The target is a bacterial DUF2283 domain-containing protein.

Target sequence: MAKTLAVTQFIREVCEAAPYLKRLPSHHLWIDYDKEADTLYVSFERPQRATDSVLRDDNVLLRYRGKKLVGITVIGTKPLRIKVNGK

Starting minibinder: SLSPLDMVILFLRKIKRFFKSAAEEDDDDEDDDGDSRYRYKFEIEIDPSGDKVIYIKFDGKTLRLVN

This is the structural model for those sequences.
Amino acid sequence: MAKTLAVTQFIREVCEAAPYLKRLPSHHLWIDYDKEADTLYVSFERPQRATDSVLRDDNVLLRYRGKKLVGITVIGTKPLRIKVNGK
Amino acid sequence: SLSPLDMVILFLRKIKRFFKSAAEEDDDDEDDDGDSRYRYKFEIEIDPSGDKVIYIKFDGKTLRLVN
């Protein structure tokens, strides 16, 4: 039940983002979520061979090789939350 | 005033929140599956040919979406 809804929402988000994703330098995205770091890594090339990085003030790291955007990292800075189970 | 890059970043934040919720729900069991329990991987490939076909690969499965 919850799993089915979550997958549907994920697909909808992908479809809604598609016009913007088409503007990226690459139309192939490799996406990894690192649970321990609460960080999402997105690569447009493998290997990226990045030479420069720019950290935005919203904790998004843009990775470049020369002037070409080759990756995006969405860094987690969440506060600790007690949310479910346990207490 | 949002750029196309800003729209992509909003999308990625939603995706991160999706995976964060999934990770918190499932994975604190004693099973010792090996290794990549702390990472979730998927791929998106967008066909630029004008037919809005999107391929999503997740967990060894491939979904083909057509708009």
């Amino acid at each position: 039940m919850a799993k089915t809804l979550a997958v549907t929402q994920f697909i909808r988000e992908v479809c809604e983002a598609a016009p913007y994703l088409k503007r990226l330098p690459s139309h192939h995205l490799w996406i990894d979520y690192d649970k321990e770091a609460d960080t999402l890594y997105v690569s447009f090339e493998r290997p990226q061979r990045a030479t420069d990085s720019v950290l935005r003030d919203d904790n998004v790291l843009l990775r470049y090789r020369g002037k070409k955007l080759v990756g995006i990292t969405v860094i987690g800075t969440k506060p600790l939350r007690i949310k479910v189970n346990g207490k | 005033s949002l750029s196309p890059l800003d729209m992509v970043i909003l999308f990625l934040r939603k995706i991160k929140r999706f995976f964060k919720s999934a990770a918190e729900e499932d994975d604190d069991d004693e099973d010792d599956d090996g290794d990549s329990r702390y990472r979730y991987k998927f791929e998106i490939e967008i066909d630029p040919s004008g037919d809005k076909v999107i391929y999503i690969k997740f967990d060894g499965k491939t979904l083909r979406l057509v708009n």

Every structure and binding outcome described here is a computational prediction, not a measurement.

## Trial 1

Q: Binder Ile44 pairs its backbone with target Leu29 and rests on Ile31, while binder Glu45 grazes target His27 and His28. What follows from changing isoleucine 44 to leucine and glutamate 45 to methionine?

A: Predicted binding barely moves, so the starting design remains the parent. Leu44 keeps the same contacts, and Met45 settles against target His28.

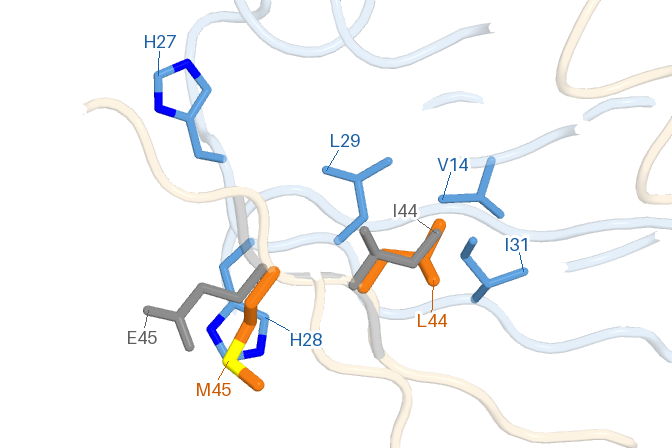
Isoleucine 44 to leucine and glutamate 45 to methionine near target His28, Leu29 and Ile31, with old side chains gray, new ones orange and target residues blue. Throughout, dashed lines are the polar contacts of just the one model drawn; the discussion ignores those that don't recur across predictions.

## Trial 2

Q: Binder Lys20 forms a salt bridge with target Asp38, and binder Lys52 brushes target Lys22. What about lysine 20 to phenylalanine with lysine 52 to glutamate?

A: The variant is predicted to bind about as tightly, and the parent stays. Phe20 still touches target Asp38, so the lost bridge seems dispensable.

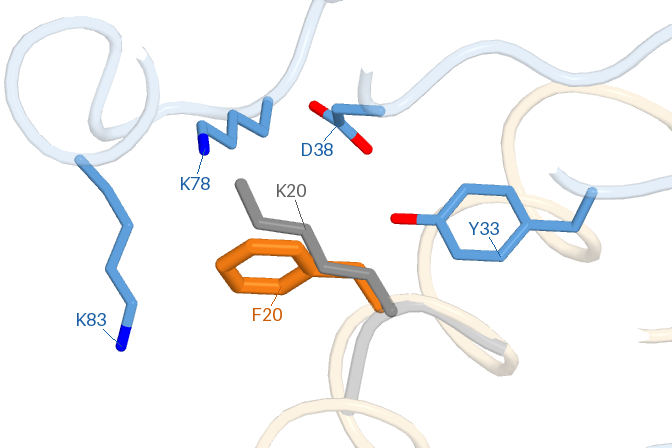
Lysine 20 to phenylalanine near target Tyr33 and Asp38.

## Trial 3

Q: Binder Leu12 nestles among target Leu40, Val42, Ile72 and Val74; binder Arg17 and Asn67 make little or no contact. How do leucine 12 to arginine, arginine 17 to lysine and asparagine 67 to serine fare?

A: This design is predicted to bind more weakly and is dropped. Arg12 loses target Val42 and Ile72. Placing a charge in this hydrophobic patch is the likeliest cost.

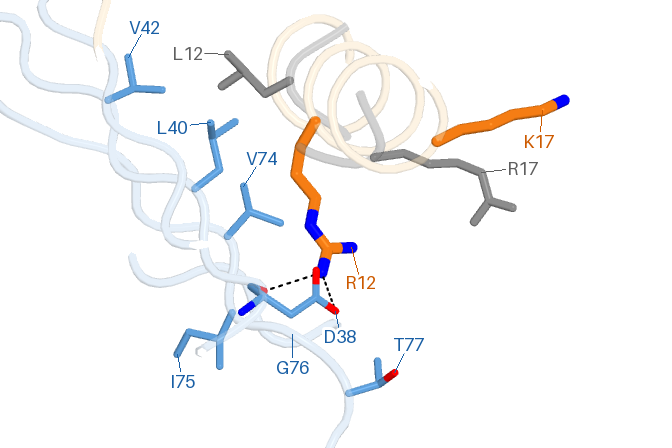
Leucine 12 to arginine and arginine 17 to lysine, with target Leu40, Val42 and Val74.

## Trial 4

Q: Binder Leu5 skims target Leu62, Leu69 and Ile72, binder Lys14 bridges to target Glu13, and binder Ala23 meets target Lys35. What comes of leucine 5 to methionine, lysine 14 to glycine and alanine 23 to phenylalanine?

A: With predicted binding essentially unchanged, the parent stands. Met5 still only skims the target, Gly14 gives up the salt bridge, and the Phe23 backbone hydrogen-bonds to target Lys35. Gains and losses may cancel.

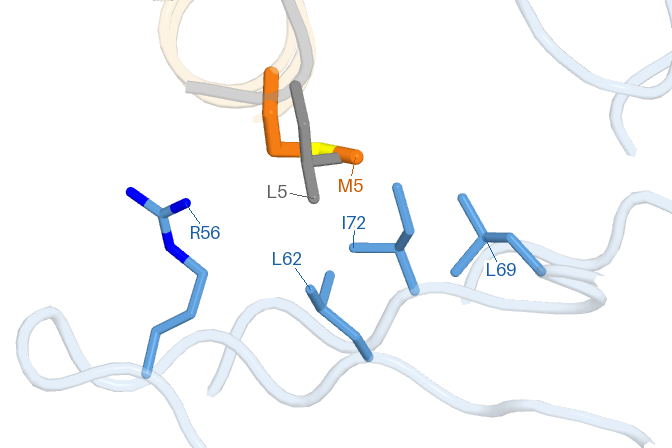
Leucine 5 to methionine near target Leu62, Leu69 and Ile72.

## Trial 5

Q: Binder Lys14 pairs with target Glu13, and binder Lys52 hardly reaches target Lys22. Do lysine 14 to arginine and lysine 52 to glutamate matter?

A: Predicted binding is much the same, and the parent is kept. Arg14 preserves the positive charge and the bridge; Glu52 finds no lasting partner.

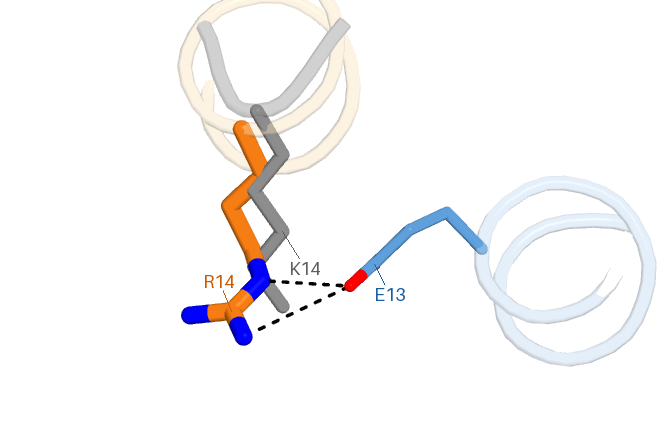
Lysine 14 to arginine beside target Glu13.

## Trial 6

Q: Binder Ile9 lies against target Arg56 and Val60. Binder Ile46 contacts target Leu21 and Lys22 and pairs its backbone with His27. What happens with isoleucine 9 to glutamate and isoleucine 46 to glutamate?

A: The result is predicted to bind more weakly and is discarded. No reliable complex emerges, so its contacts are unknown. Either carboxylate could be costly to bury against nonpolar surface.

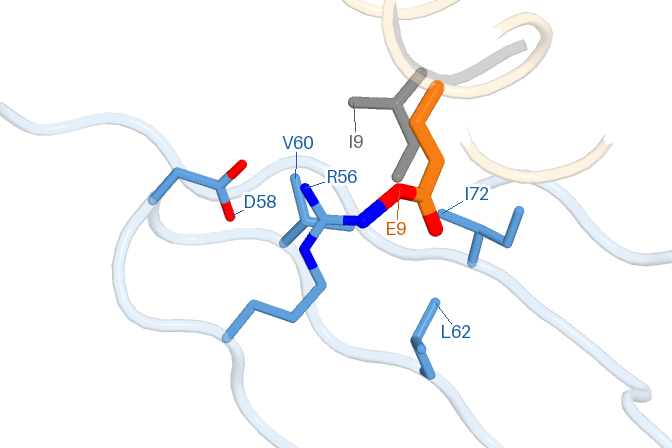
Isoleucine 9 to glutamate near target Arg56 and Val60.

## Trial 7

Q: Binder Val8 touches target Tyr20, Leu21 and Leu24; binder Tyr40 pairs with target Tyr33; binder Glu43 contacts target His28 and Trp30. What is the effect of valine 8 to arginine, tyrosine 40 to tryptophan and glutamate 43 to tyrosine?

A: The parent stays, as this variant is predicted to bind more weakly. Its placement is uncertain. A long, charged residue in Val8's hydrophobic site is a plausible cause, though not isolated.

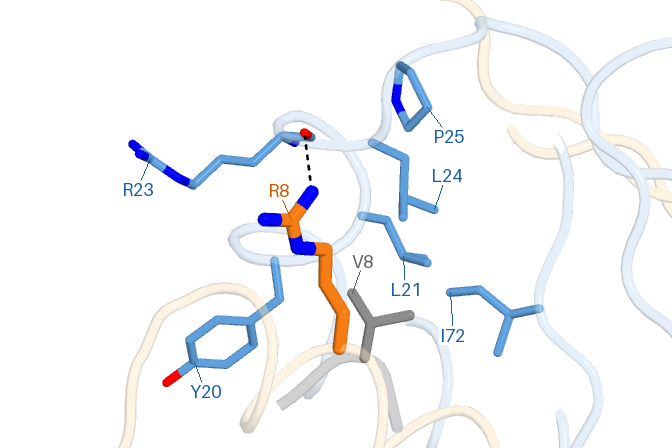
Valine 8 to arginine near target Tyr20, Leu21 and Leu24.

## Trial 8

Q: Binder Phe19 sits on target Phe10 and Tyr33, and binder Glu43 hydrogen-bonds to target His28 beside Trp30. What about phenylalanine 19 to valine with glutamate 43 to tyrosine?

A: Predicted binding holds steady, leaving the parent in place. Val19 loses target Phe10, while Tyr43 keeps the hydrogen bond and lies against target His28 and Trp30. Tyr43 therefore probably does not explain trial 7.

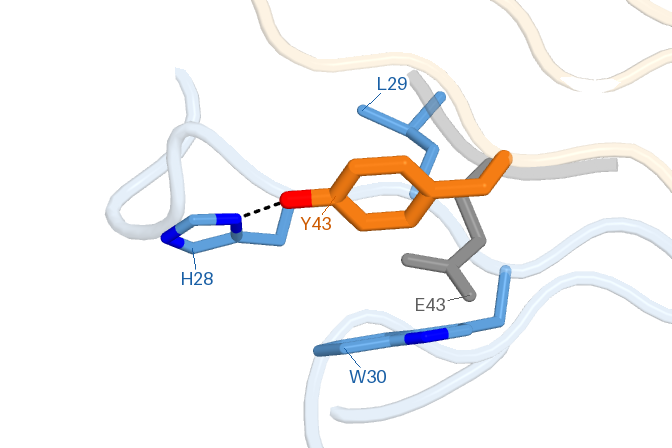
Glutamate 43 to tyrosine beside target His28 and Trp30.

## Trial 9

Q: Binder Tyr38 shares a backbone hydrogen bond with target Lys35, and binder Arg39 bridges to target Asp32. How do tyrosine 38 to lysine and arginine 39 to histidine perform?

A: The design is predicted to bind more tightly and becomes the parent. Lys38 retains the backbone bond, while His39 hydrogen-bonds to target Asp32 and touches Asp34. Both may suit this acidic stretch, and neither can be credited alone.

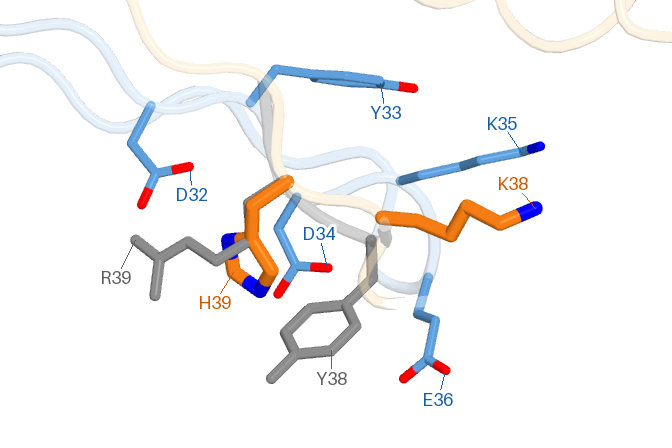
Tyrosine 38 to lysine and arginine 39 to histidine along target Asp32 through Glu36.

## Trial 10

Q: Binder Phe18 contacts target Ala6 and Phe10, binder Phe42 contacts target Phe10 and Ile31, and binder Asn67 grazes target Cys15 and Ala18. What follows from phenylalanine 18 to tyrosine, phenylalanine 42 to tyrosine and asparagine 67 to threonine?

A: Predicted to bind more weakly, this variant is set aside. Thr67 rests on target Ala18, but Tyr18 loses target Ala6 and Tyr42 keeps only its backbone bond to target Ile31. The added hydroxyls probably suit this nonpolar surface poorly.

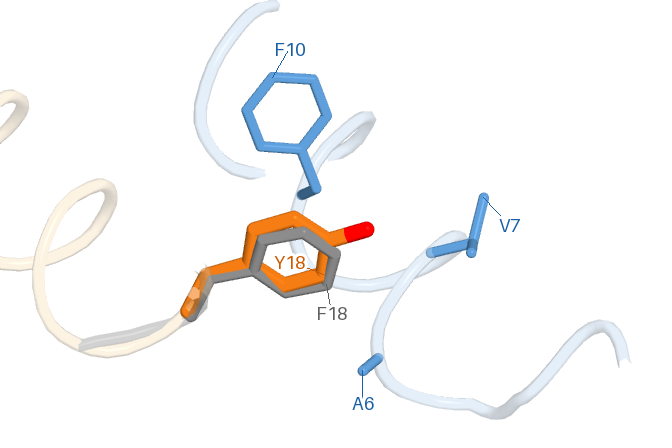
Phenylalanine 18 to tyrosine near target Ala6, Val7 and Phe10.

## Trial 11

Q: Binder Lys16 bridges to target Asp38 while touching Tyr33, Thr39, Leu40 and Val74. Binder Lys41 meets target Asp32, and binder Phe42 meets target Phe10 and Ile31. What comes of lysine 16 to arginine, lysine 41 to proline and phenylalanine 42 to methionine?

A: All three carry forward in a new parent, predicted to bind more tightly. Arg16 keeps the bridge and trades target Thr39 and Val74 for Gly76. Pro41 makes little contact but may stiffen the binder's strand, and flexible Met42 preserves the old contacts. Their separate contributions are unknown.

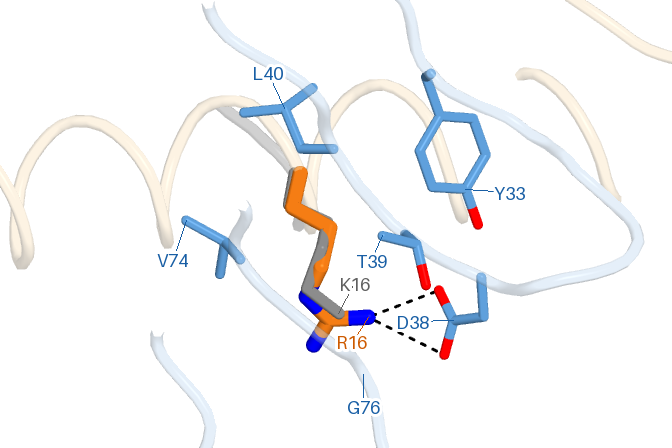
Lysine 16 to arginine near target Tyr33, Asp38, Leu40 and Gly76.

## Trial 12

Q: Binder Leu12 occupies the patch at target Leu40, Val42, Ile72 and Val74, and binder Lys14 now only brushes target Glu13. What do leucine 12 to phenylalanine and lysine 14 to arginine do?

A: There is no clear change in predicted binding, so the parent remains. Phe12 exchanges target Val74 for Leu29, and Arg14 leans on target Glu13. The patch apparently accepts a larger hydrophobic group more readily than a charge.

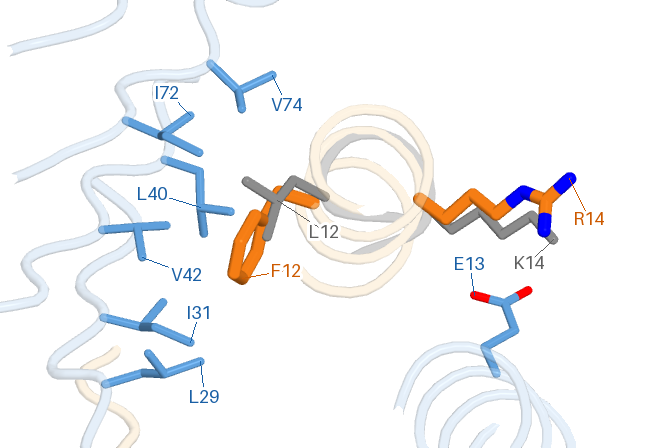
Leucine 12 to phenylalanine and lysine 14 to arginine, with target Glu13, Leu29, Leu40 and Ile72.

## Trial 13

Q: Binder Ile56 touches target Ile11 and Val14, and binder Phe58 touches target Val7 and Phe10. How do isoleucine 56 to phenylalanine and phenylalanine 58 to tryptophan fare?

A: The variant is predicted to bind more weakly and goes no further. Phe56 swaps target Val14 for Phe10, while Trp58 keeps the same partners. The extra bulk may crowd the target's helix.

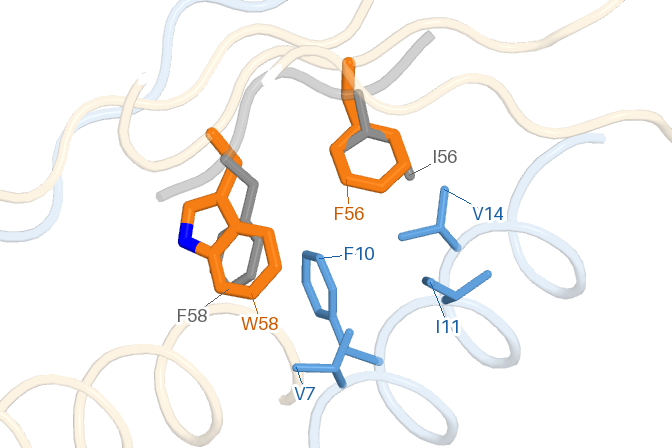
Isoleucine 56 to phenylalanine and phenylalanine 58 to tryptophan near target Val7, Phe10, Ile11 and Val14.

## Trial 14

Q: Binder Leu5 lies just at the edge of target Arg56, Leu62, Leu69 and Ile72, and binder Glu45 now hydrogen-bonds to target His28. What happens with leucine 5 to phenylalanine and glutamate 45 to isoleucine?

A: This one is predicted to bind more tightly and takes over as the parent. Phe5 packs against target Leu62, Leu69 and Ile72; Ile45 touches target His28 without the hydrogen bond. The ring plausibly fills space that leucine and methionine leave open, although Ile45 may contribute too.

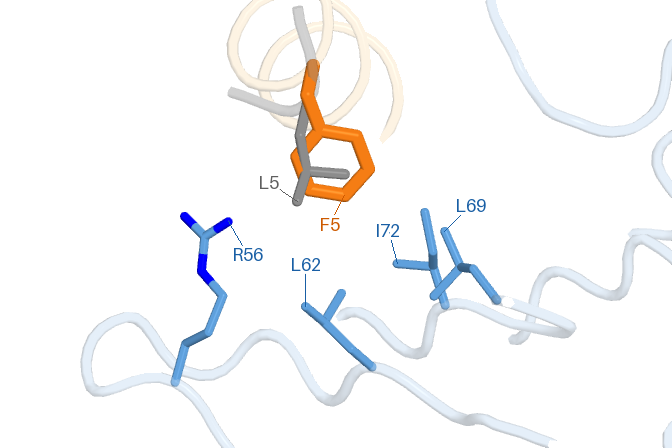
Leucine 5 to phenylalanine near target Leu62, Leu69 and Ile72.

## Trial 15

Q: Binder Arg13 and Arg16 bridge to target Asp58 and Asp38 respectively, and binder Ile56 rests on target Phe10 and Val14. What about arginine 13 to tyrosine, arginine 16 to isoleucine and isoleucine 56 to aspartate?

A: The design is predicted to bind far more weakly and is dropped. The complex cannot be modelled with confidence. Removing those salt bridges and putting an acid on a hydrophobic surface could each contribute.

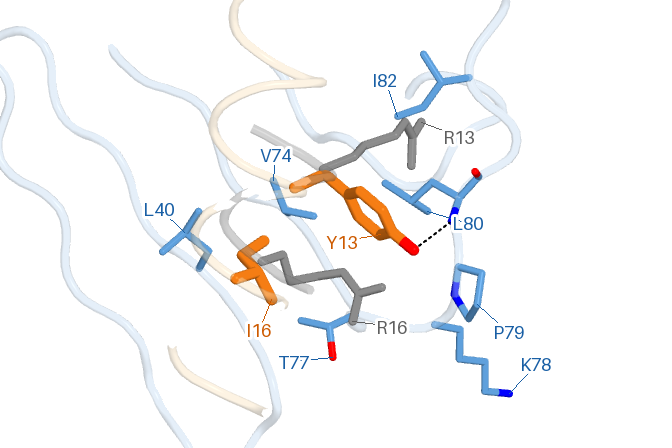
Arginine 16 to isoleucine and arginine 13 to tyrosine, with target Leu40, Val74 and Thr77.

## Trial 16

Q: Binder Glu25 grazes target Ala2 and Lys3, and binder Met42 contacts target Phe10 and Ile31. What results from glutamate 25 to valine and methionine 42 to valine?

A: The parent holds, since the variant is predicted to bind more weakly. Val25 has no stable partner and Val42 keeps methionine's, so these contacts explain little. Valine may fill the site less fully than methionine or phenylalanine.

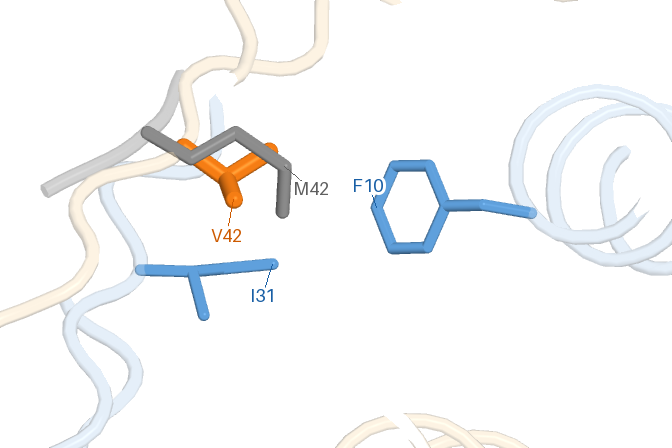
Methionine 42 to valine beside target Phe10 and Ile31.

## Trial 17

Q: Binder Asp26 bridges to target Lys3, and binder Leu63 brushes target Ile11. Do aspartate 26 to glutamine and leucine 63 to asparagine matter?

A: Predicted binding stays level, and the parent is retained. Neither new residue holds a contact, suggesting that both positions are peripheral.

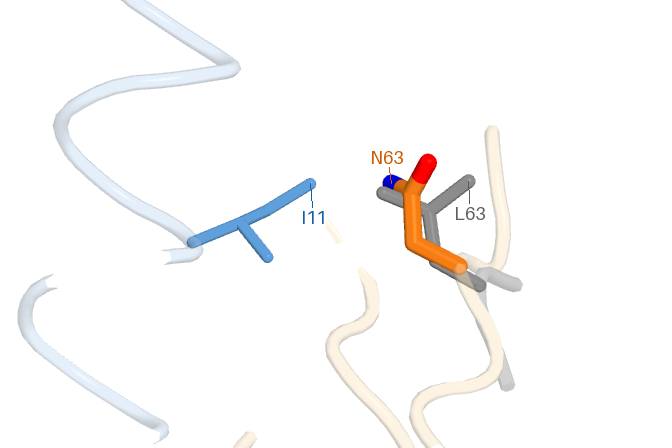
Leucine 63 to asparagine near target Ile11.

## What this target wants

The best design combines the substitutions of trials 9, 11 and 14 and is predicted to bind far more tightly than the starting one.

Final sequence: SLSPFDMVILFLRKIRRFFKSAAEEDDDDEDDDGDSRKHYPMEIIIDPSGDKVIYIKFDGKTLRLVN

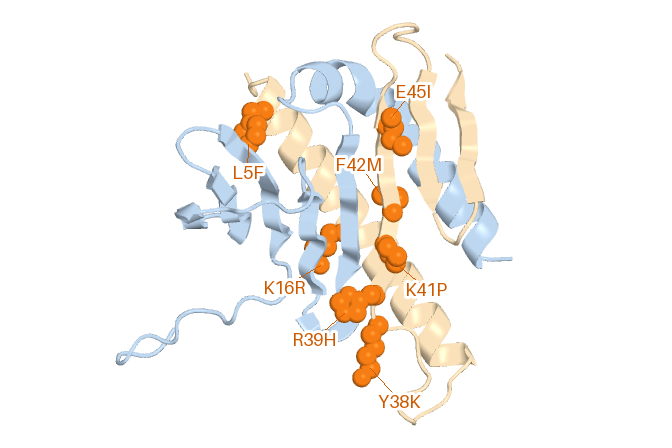
The final complex, with the target pale blue, the binder pale orange and side chains that differ from the start as orange spheres.

The predictions favor a binder helix with a hydrophobic face: Phe5 against target Leu62, Leu69 and Ile72, small nonpolar Val8 and Ile9, and leucine or phenylalanine at 12. Beside that face, binder Arg13 and Arg16 meet target Asp58 and Asp38.

They also favor backbone pairing of binder residues 38 to 46 with target His27 through Lys35, with binder Lys38 and His39 facing the acidic end. Binder Phe18, Met42 and Ile56 supply nonpolar cover around target Phe10. Binder positions 14, 20, 26, 52 and 63 appear tolerant.

Although every trial combines substitutions, the predictions argue against charges at binder positions 8, 9, 12, 46 and 56, hydroxyls at 18 and 42, valine at 42, and extra bulk at 56 and 58.